Minibinder design against a Xanthomonas axonopodis HEPN domain protein

The target is a HEPN domain-containing protein from Xanthomonas axonopodis, and the sequence used may be one domain of it. The site is mostly helical, with adjoining loops, and mixes hydrophobic patches with charged side chains.

Target sequence: MAVPKYVASLELLSRGIELYLRGDLYYSALHLAGAAEEVLAVYVRELPVDEAHGSGSASDQLKQAFLALSESGTPHCEESLGKWFHDQTYAAKNSVKHRRGRSDRLIDFDPKLEAAELLELAVSTYFQLFSRTQVPYLPCIEAFDQKRRAERAADEA

Starting minibinder, 89 residues: NEELKERLKDQLEDLLDKLEDLIEEVEEGDFDPDDDFVYYFASILPDGFIVIKIFRYFFPDDPEFKKLQKRYDDEKSIARKYIIRYRLQ

Backbone model:
Amino acid sequence: MAVPKYVASLELLSRGIELYLRGDLYYSALHLAGAAEEVLAVYVRELPVDEAHGSGSASDQLKQAFLALSESGTPHCEESLGKWFHDQTYAAKNSVKHRRGRSDRLIDFDPKLEAAELLELAVSTYFQLFSRTQVPYLPCIEAFDQKRRAERAADEA
Amino acid sequence: NEELKERLKDQLEDLLDKLEDLIEEVEEGDFDPDDDFVYYFASILPDGFIVIKIFRYFFPDDPEFKKLQKRYDDEKSIARKYIIRYRLQ
Repeated sequence: MAVPKYVASLELLSRGIELYLRGDLYYSALHLAGAAEEVLAVYVRELPVDEAHGSGSASDQLKQAFLALSESGTPHCEESLGKWFHDQTYAAKNSVKHRRGRSDRLIDFDPKLEAAELLELAVSTYFQLFSRTQVPYLPCIEAFDQKRRAERAADEA
Repeated sequence: NEELKERLKDQLEDLLDKLEDLIEEVEEGDFDPDDDFVYYFASILPDGFIVIKIFRYFFPDDPEFKKLQKRYDDEKSIARKYIIRYRLQ
């Protein structure tokens, strides 16, 4: 029997959060967060556009806000900046997912930081969908939010 | 880039003030949020997330950003609890 793709994406998101909360599986958390966000973003893009809501997923809106702040005067500049933003957002996930050629042997980012960032993006995308549709609630999100708040508070000390 | 930082600060403060006002309305009135309540939270939270990400990218060490990040995190947590409560009733 076929199931909606968001069922799989929500499982991936939940698992990514659980792995992050363990404190030692950040590459796995990063990969699952990216896979979940990618599919959930497609569902969000299909939501009706209205005056109260921005267009597109959290990642789409972030890209558009970033481009608007740049106030570029040329289409080529905007295309290059858009690609740069995409690469910044997804580079760590893509680095874990692929090895492209003989010289691409090492990971050079902080996996905890990147997993946290992509999970926050995925959770924001999830709430865009959860607030406006009947997708299931994910109980693990409360624990994730509390963990992130504690981590940022500790970074301030 | 002081003009950019001030624009981001103003945008974020405006969003946080709106979010705080909605939370206060729920907490001062009855505790059963309706469709309009969820609708307003659904529109504010993504905007706040976006401005926070841009602010962090350009001004990660700014003390004002850290205060606004904490304020957003606190208010987001409350708003999400009300969204969840509404959806599960």

At the start, binder helix 2 lays F49, I50, I54, Y57 and F58 along a surface that includes target L62, F66 and L121. Helix 3 runs from target R149 and R152 to target F127, F130 and Y137. All structures and binding effects here are computed by a model, not measured. Each mutant is made from and compared with the running best, initially the starting design.

1. A42→T/I84→F/R87→W is predicted to be harmful. Binder R87 hydrogen-bonds to target Q134 and to the backbone of target F130, T133 and V135, whereas tryptophan only rests against F130. Binder F84 keeps target Y137 but loses F127 and F130, and binder T42 meets target H53. The lost hydrogen bonds are a plausible cause, but the pose also shifts and the replacements cannot be judged separately.

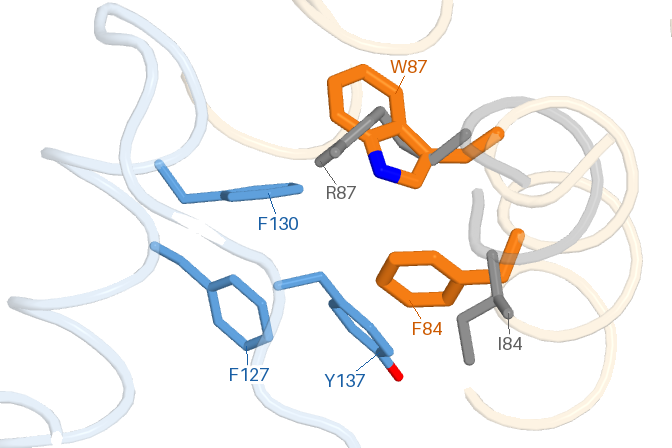
R87→W and I84→F near target F127, F130 and Y137, with the old binder laid onto the new pose, old side chains gray, new ones orange and target residues blue. In every panel, a dashed line is a polar contact in that particular model; the discussion ignores those that don't recur across predictions.

2. V38→Q/S43→L/R87→Y underperforms in silico. Binder Q38 gains a hydrogen bond to the backbone of target S131, and binder L43 stays against target A52 and H53. Tyrosine at 87 keeps only the contact with target F130. Both aromatic replacements thus lose the bonds that arginine donates, which suggests, without isolating it, that this stretch of target backbone favors arginine.

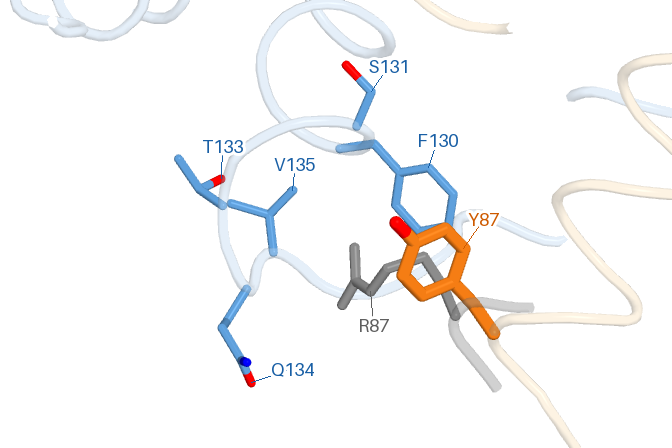
R87→Y beside target F130, S131, T133, Q134 and V135.

3. With I84→V, predicted affinity is higher, and this mutant becomes the running best. Valine touches the same target rings as isoleucine: F127, F130 and Y137. A salt bridge also appears between binder K81 and target E142, so the smaller side chain may let helix 3 settle more comfortably.

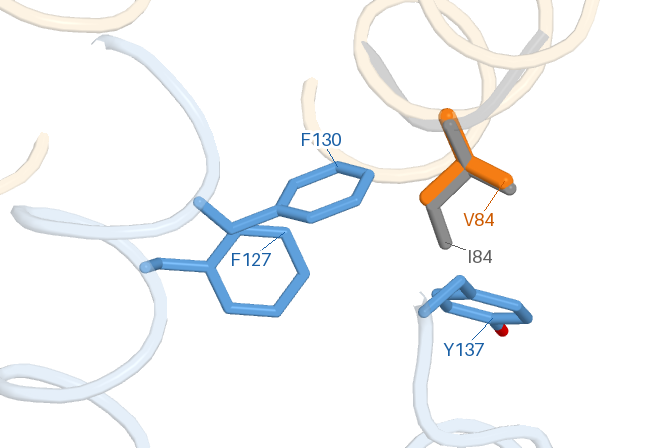
I84→V against target F127, F130 and Y137.

4. D73→Y/R80→S/V84→Y leaves predicted affinity about the same and is not kept. Salt bridges from binder D73 to target R152 and from binder R80 to target D145 disappear. In their place, binder Y73 hydrogen-bonds to target E120, and binder S80 and Y84 to target D145. Y84 also leaves target F127 and F130 for E142. Gains and losses appear to cancel.

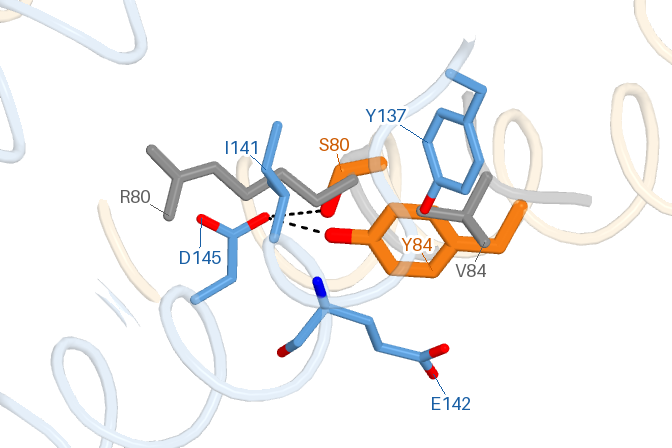
V84→Y and R80→S near target Y137, I141, E142 and D145, with the old binder laid onto the new pose.

5. F49→L is inferior by the score. The binder's phenylalanine spans target A58, E120, L121 and S124, while leucine holds only L121. The smaller side chain is still hydrophobic, but in this design it probably leaves too much of the surface uncovered.

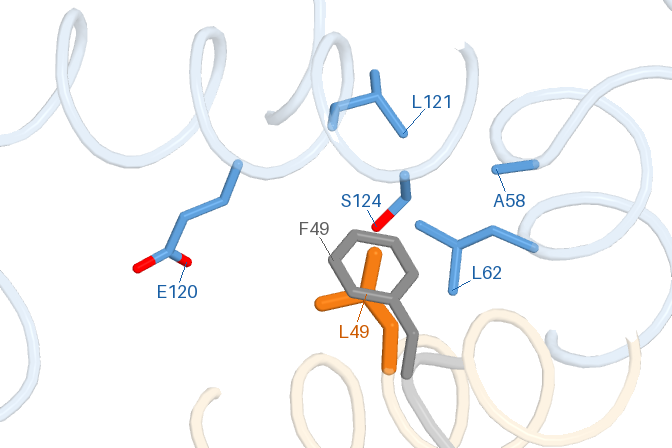
F49→L among target A58, L62, E120, L121 and S124.

6. F49→I also lowers predicted affinity. Isoleucine merely grazes target L62, E120 and S124, apparently lacking the reach of the ring. A new salt bridge from binder R7 to target E71 does not make up the difference.

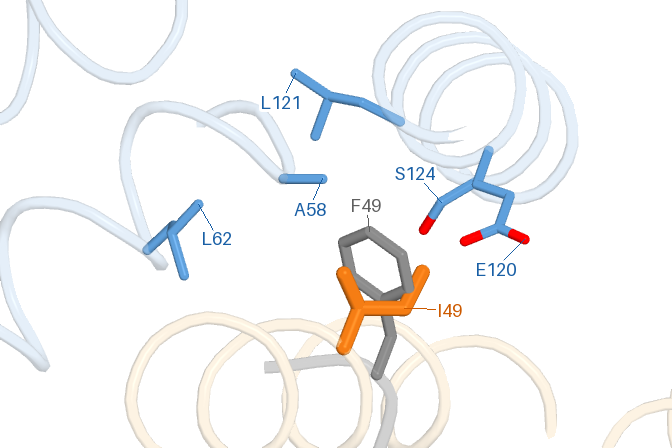
F49→I among target A58, L62, E120, L121 and S124.

7. Q69→N is predicted to be harmless, but brings no gain and is dropped. The shorter amide nearly loses the glutamine's contact with target R152, which suggests that this contact contributes little.

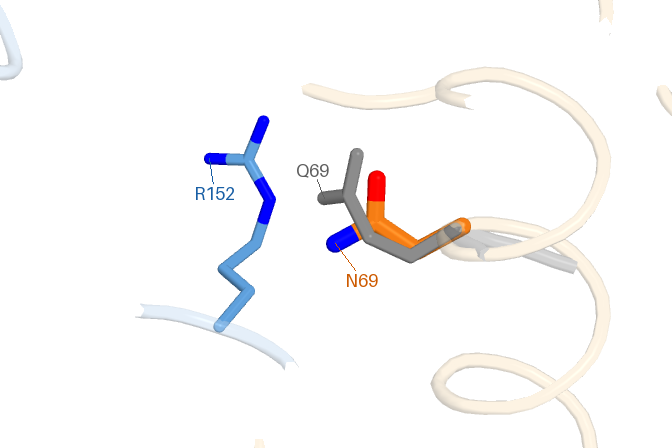
Q69→N beside target R152.

8. K53→R outperforms the running best in silico and is carried forward. The lysine lies against target L62 and pairs with target E117. Arginine keeps both contacts, adding a hydrogen bond to the E117 backbone and a salt bridge to target E120. Its longer reach and broad guanidinium group probably suit this acidic patch better than lysine's amine.

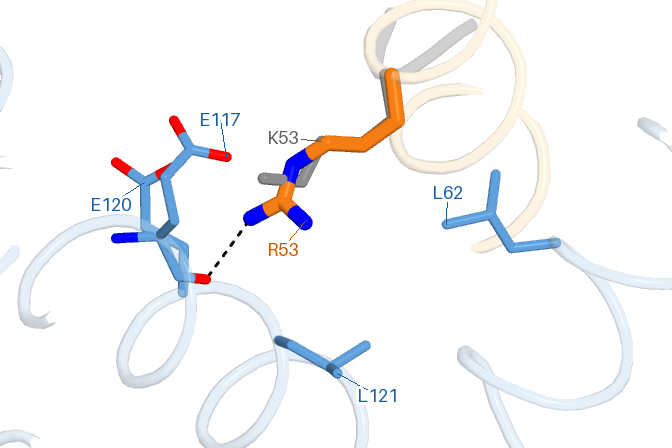
K53→R with target L62, E117, E120 and L121.

9. Predicted affinity is lower with I50→L. Both isomers touch target Q61 and L62, so the local contacts do not explain the result. Elsewhere, binder R53 loses its bridge to target E120 and binder Y39 its packing against target D50. Moving the branch point away from the backbone may alter how the helix sits.

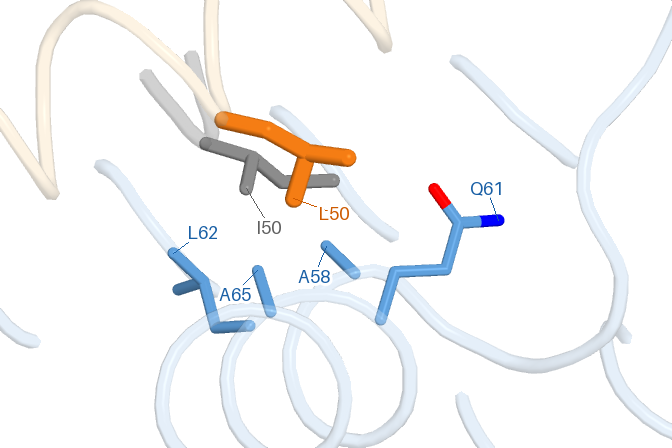
I50→L near target A58, Q61, L62 and A65.

10. L4→M/Y57→V/K81→Y is about level by the score, so the running best stands. Binder M4 touches target L69 as the leucine does. Binder V57 gives up target F66 and W84, and binder Y81 cannot keep the salt bridge to target E142. Neither lost interaction seems essential in this combination.

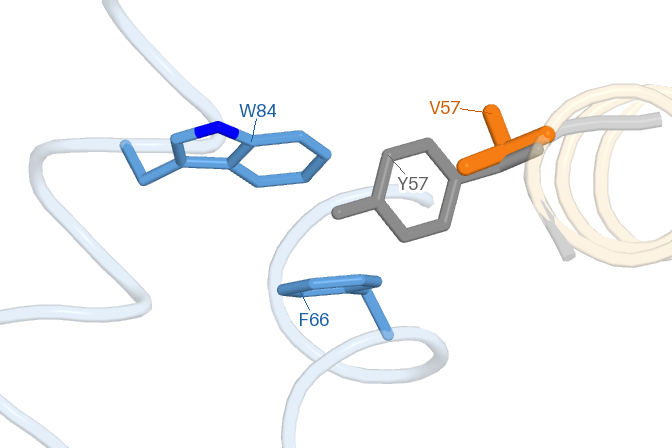
Y57→V near target F66 and W84.

11. P46→V/K76→R/L88→W is predicted to be helpful and becomes the running best. Binder V46 sits against target Q128, which the proline only brushes. Binder R76 pairs with target E120, where the lysine has no lasting contact, while binder R53 gives up its own bridge to that glutamate. At binder position 88, contact moves from target Y137 to P136, and tryptophan rings often stack well on proline. Any of the replacements could account for the gain.

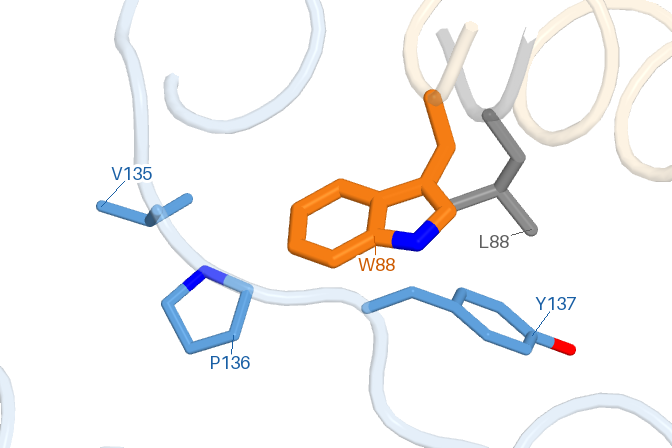
L88→W beside target V135, P136 and Y137.

12. D10→N/A42→V/R80→L makes little difference in silico and is not kept. Binder L80 still lies on target F127 but cannot form a salt bridge with target D145. Binder V42 makes fuller contact with target F127 and S131, perhaps compensating. Binder position 10 has no steady target contact either way.

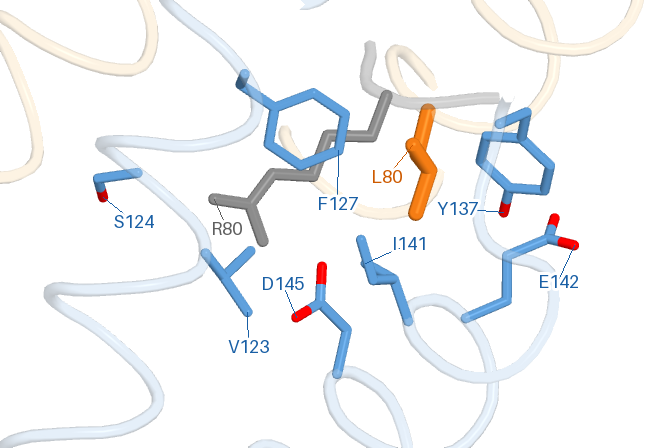
R80→L with nearby target residues including F127, Y137, E142 and D145.

13. R7→K/V38→A/I54→V roughly ties with the running best by the score and is set aside. Binder V54 retains target F66 but loses L62 and A65. Binder A38 still touches target S131, and binder position 7 remains uninvolved. Some trimming of the hydrophobic face seems tolerable.

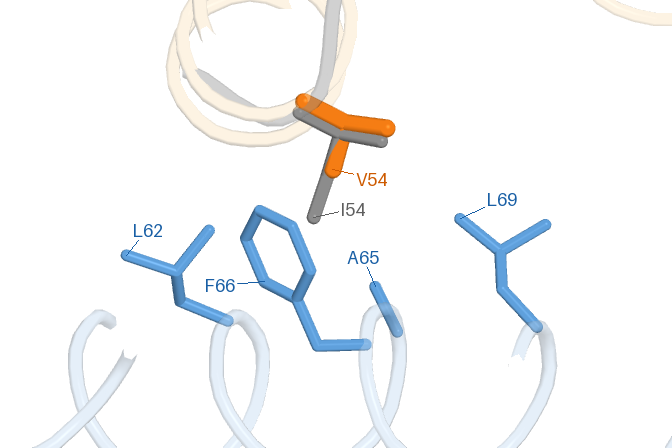
I54→V near target L62, A65, F66 and L69.

14. Predicted affinity is essentially unchanged by S43→N, and the serine stays. Both residues touch and hydrogen-bond to target H53, asparagine through its backbone, so one arrangement apparently serves as well as the other.

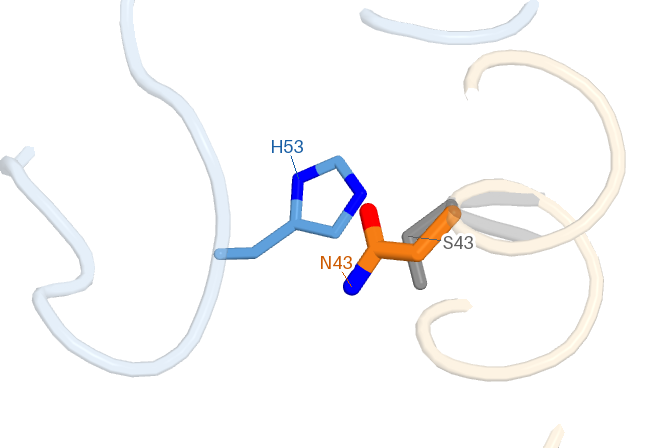
S43→N beside target H53.

15. F49→H/D74→S/S77→D is predicted to be harmless, without displacing the running best. Binder H49 keeps a flat ring against target E120 and L121 and hydrogen-bonds to target S124. The salt bridge to target R149 passes from binder position 74 to 77. Preserving both kinds of interaction may explain the even result.

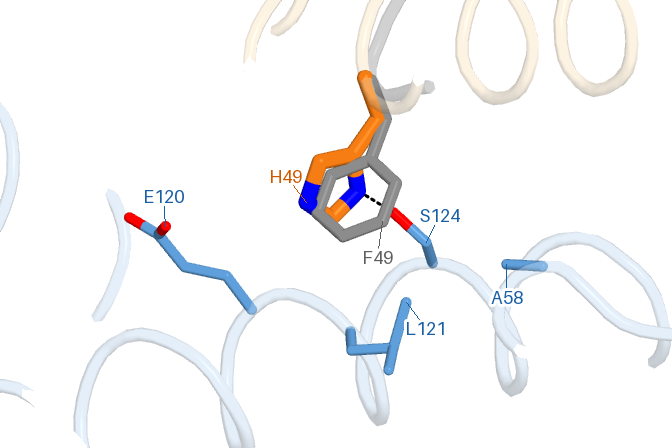
F49→H among target A58, E120, L121 and S124.

16. D73→E performs about the same in silico and is not adopted. Glutamate keeps the salt bridge with target R152 and also lies against that side chain. Either length of acid appears adequate.

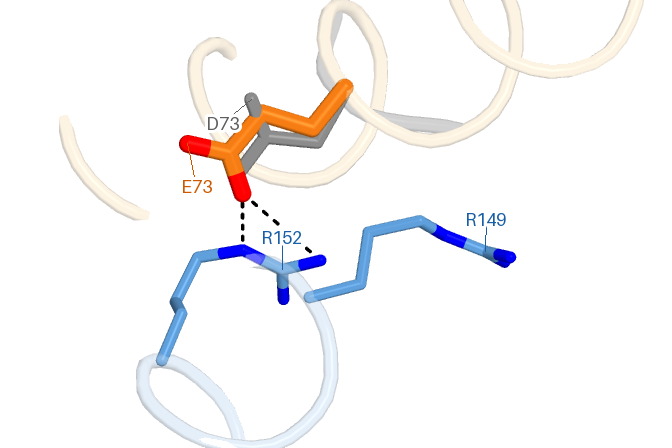
D73→E near target R149 and R152.

17. L8→E is neutral by the score, leaving the running best in place. The glutamate rests against target L69, which the leucine hardly reaches. It gains no charged partner on the target, and the added contact seems to be worth little.

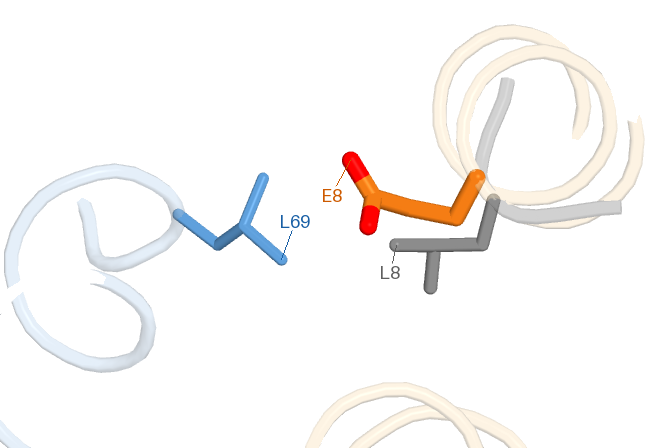
L8→E beside target L69.

18. With Y40→K/F49→L/I50→V, predicted affinity holds about steady, and the mutant is not kept. Binder K40 loses a faint contact with target H53, and binder V50, β-branched like isoleucine, keeps target Q61 and L62. Binder L49 only skims target A58, L121 and S124. F49→L alone is predicted to be harmful in mutant 5, and the contacts do not explain why it is tolerated here. The accompanying replacements or those carried forward since may offset it.

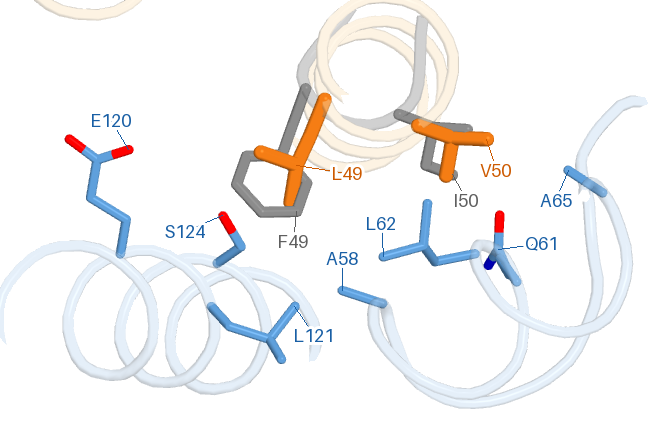
I50→V and F49→L with target residues including Q61, L62, L121 and S124.

The overall best is mutant 11, which carries P46→V/K53→R/K76→R/I84→V/L88→W relative to the start. It is far superior to the starting design by the score, and its interface is predicted with confidence.

Final sequence: NEELKERLKDQLEDLLDKLEDLIEEVEEGDFDPDDDFVYYFASILVDGFIVIRIFRYFFPDDPEFKKLQKRYDDERSIARKYIVRYRWQ

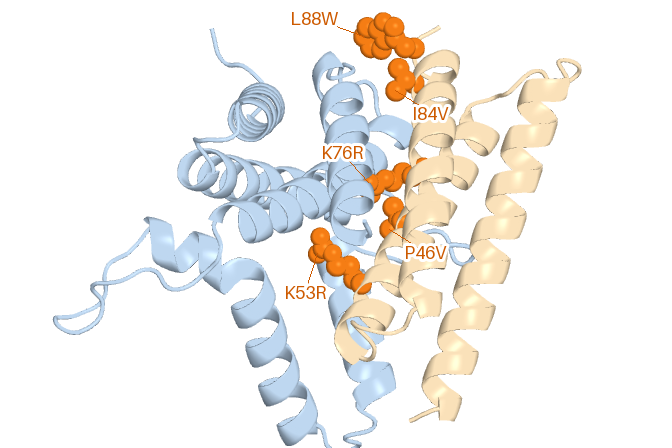
The final complex, with the target pale blue, the binder pale orange and side chains that differ from the start as orange spheres.

On binder helix 2, the predictions favor a hydrophobic face against target L62, F66 and L121, with arginine at 53 to engage target E117. A flat ring at binder position 49 best covers target E120, L121 and S124: phenylalanine is the safest choice, and histidine is tolerated in combination. Binder position 50 appears to prefer a β-branched side chain.

On binder helix 3, they favor a compact valine at 84 against target F127, F130 and Y137, and probably arginine at 87 to bond with the target backbone at F130 and T133. Acidic residues facing target R149 and R152 fit well, with some freedom in length and placement. Binder V46, R76 and W88, meeting target Q128, E120 and P136 respectively, are favored as a set.

The predictions argue against leucine or isoleucine as a lone replacement at binder position 49, leucine at 50 and, on the evidence of combined mutants only, aromatic residues at 87.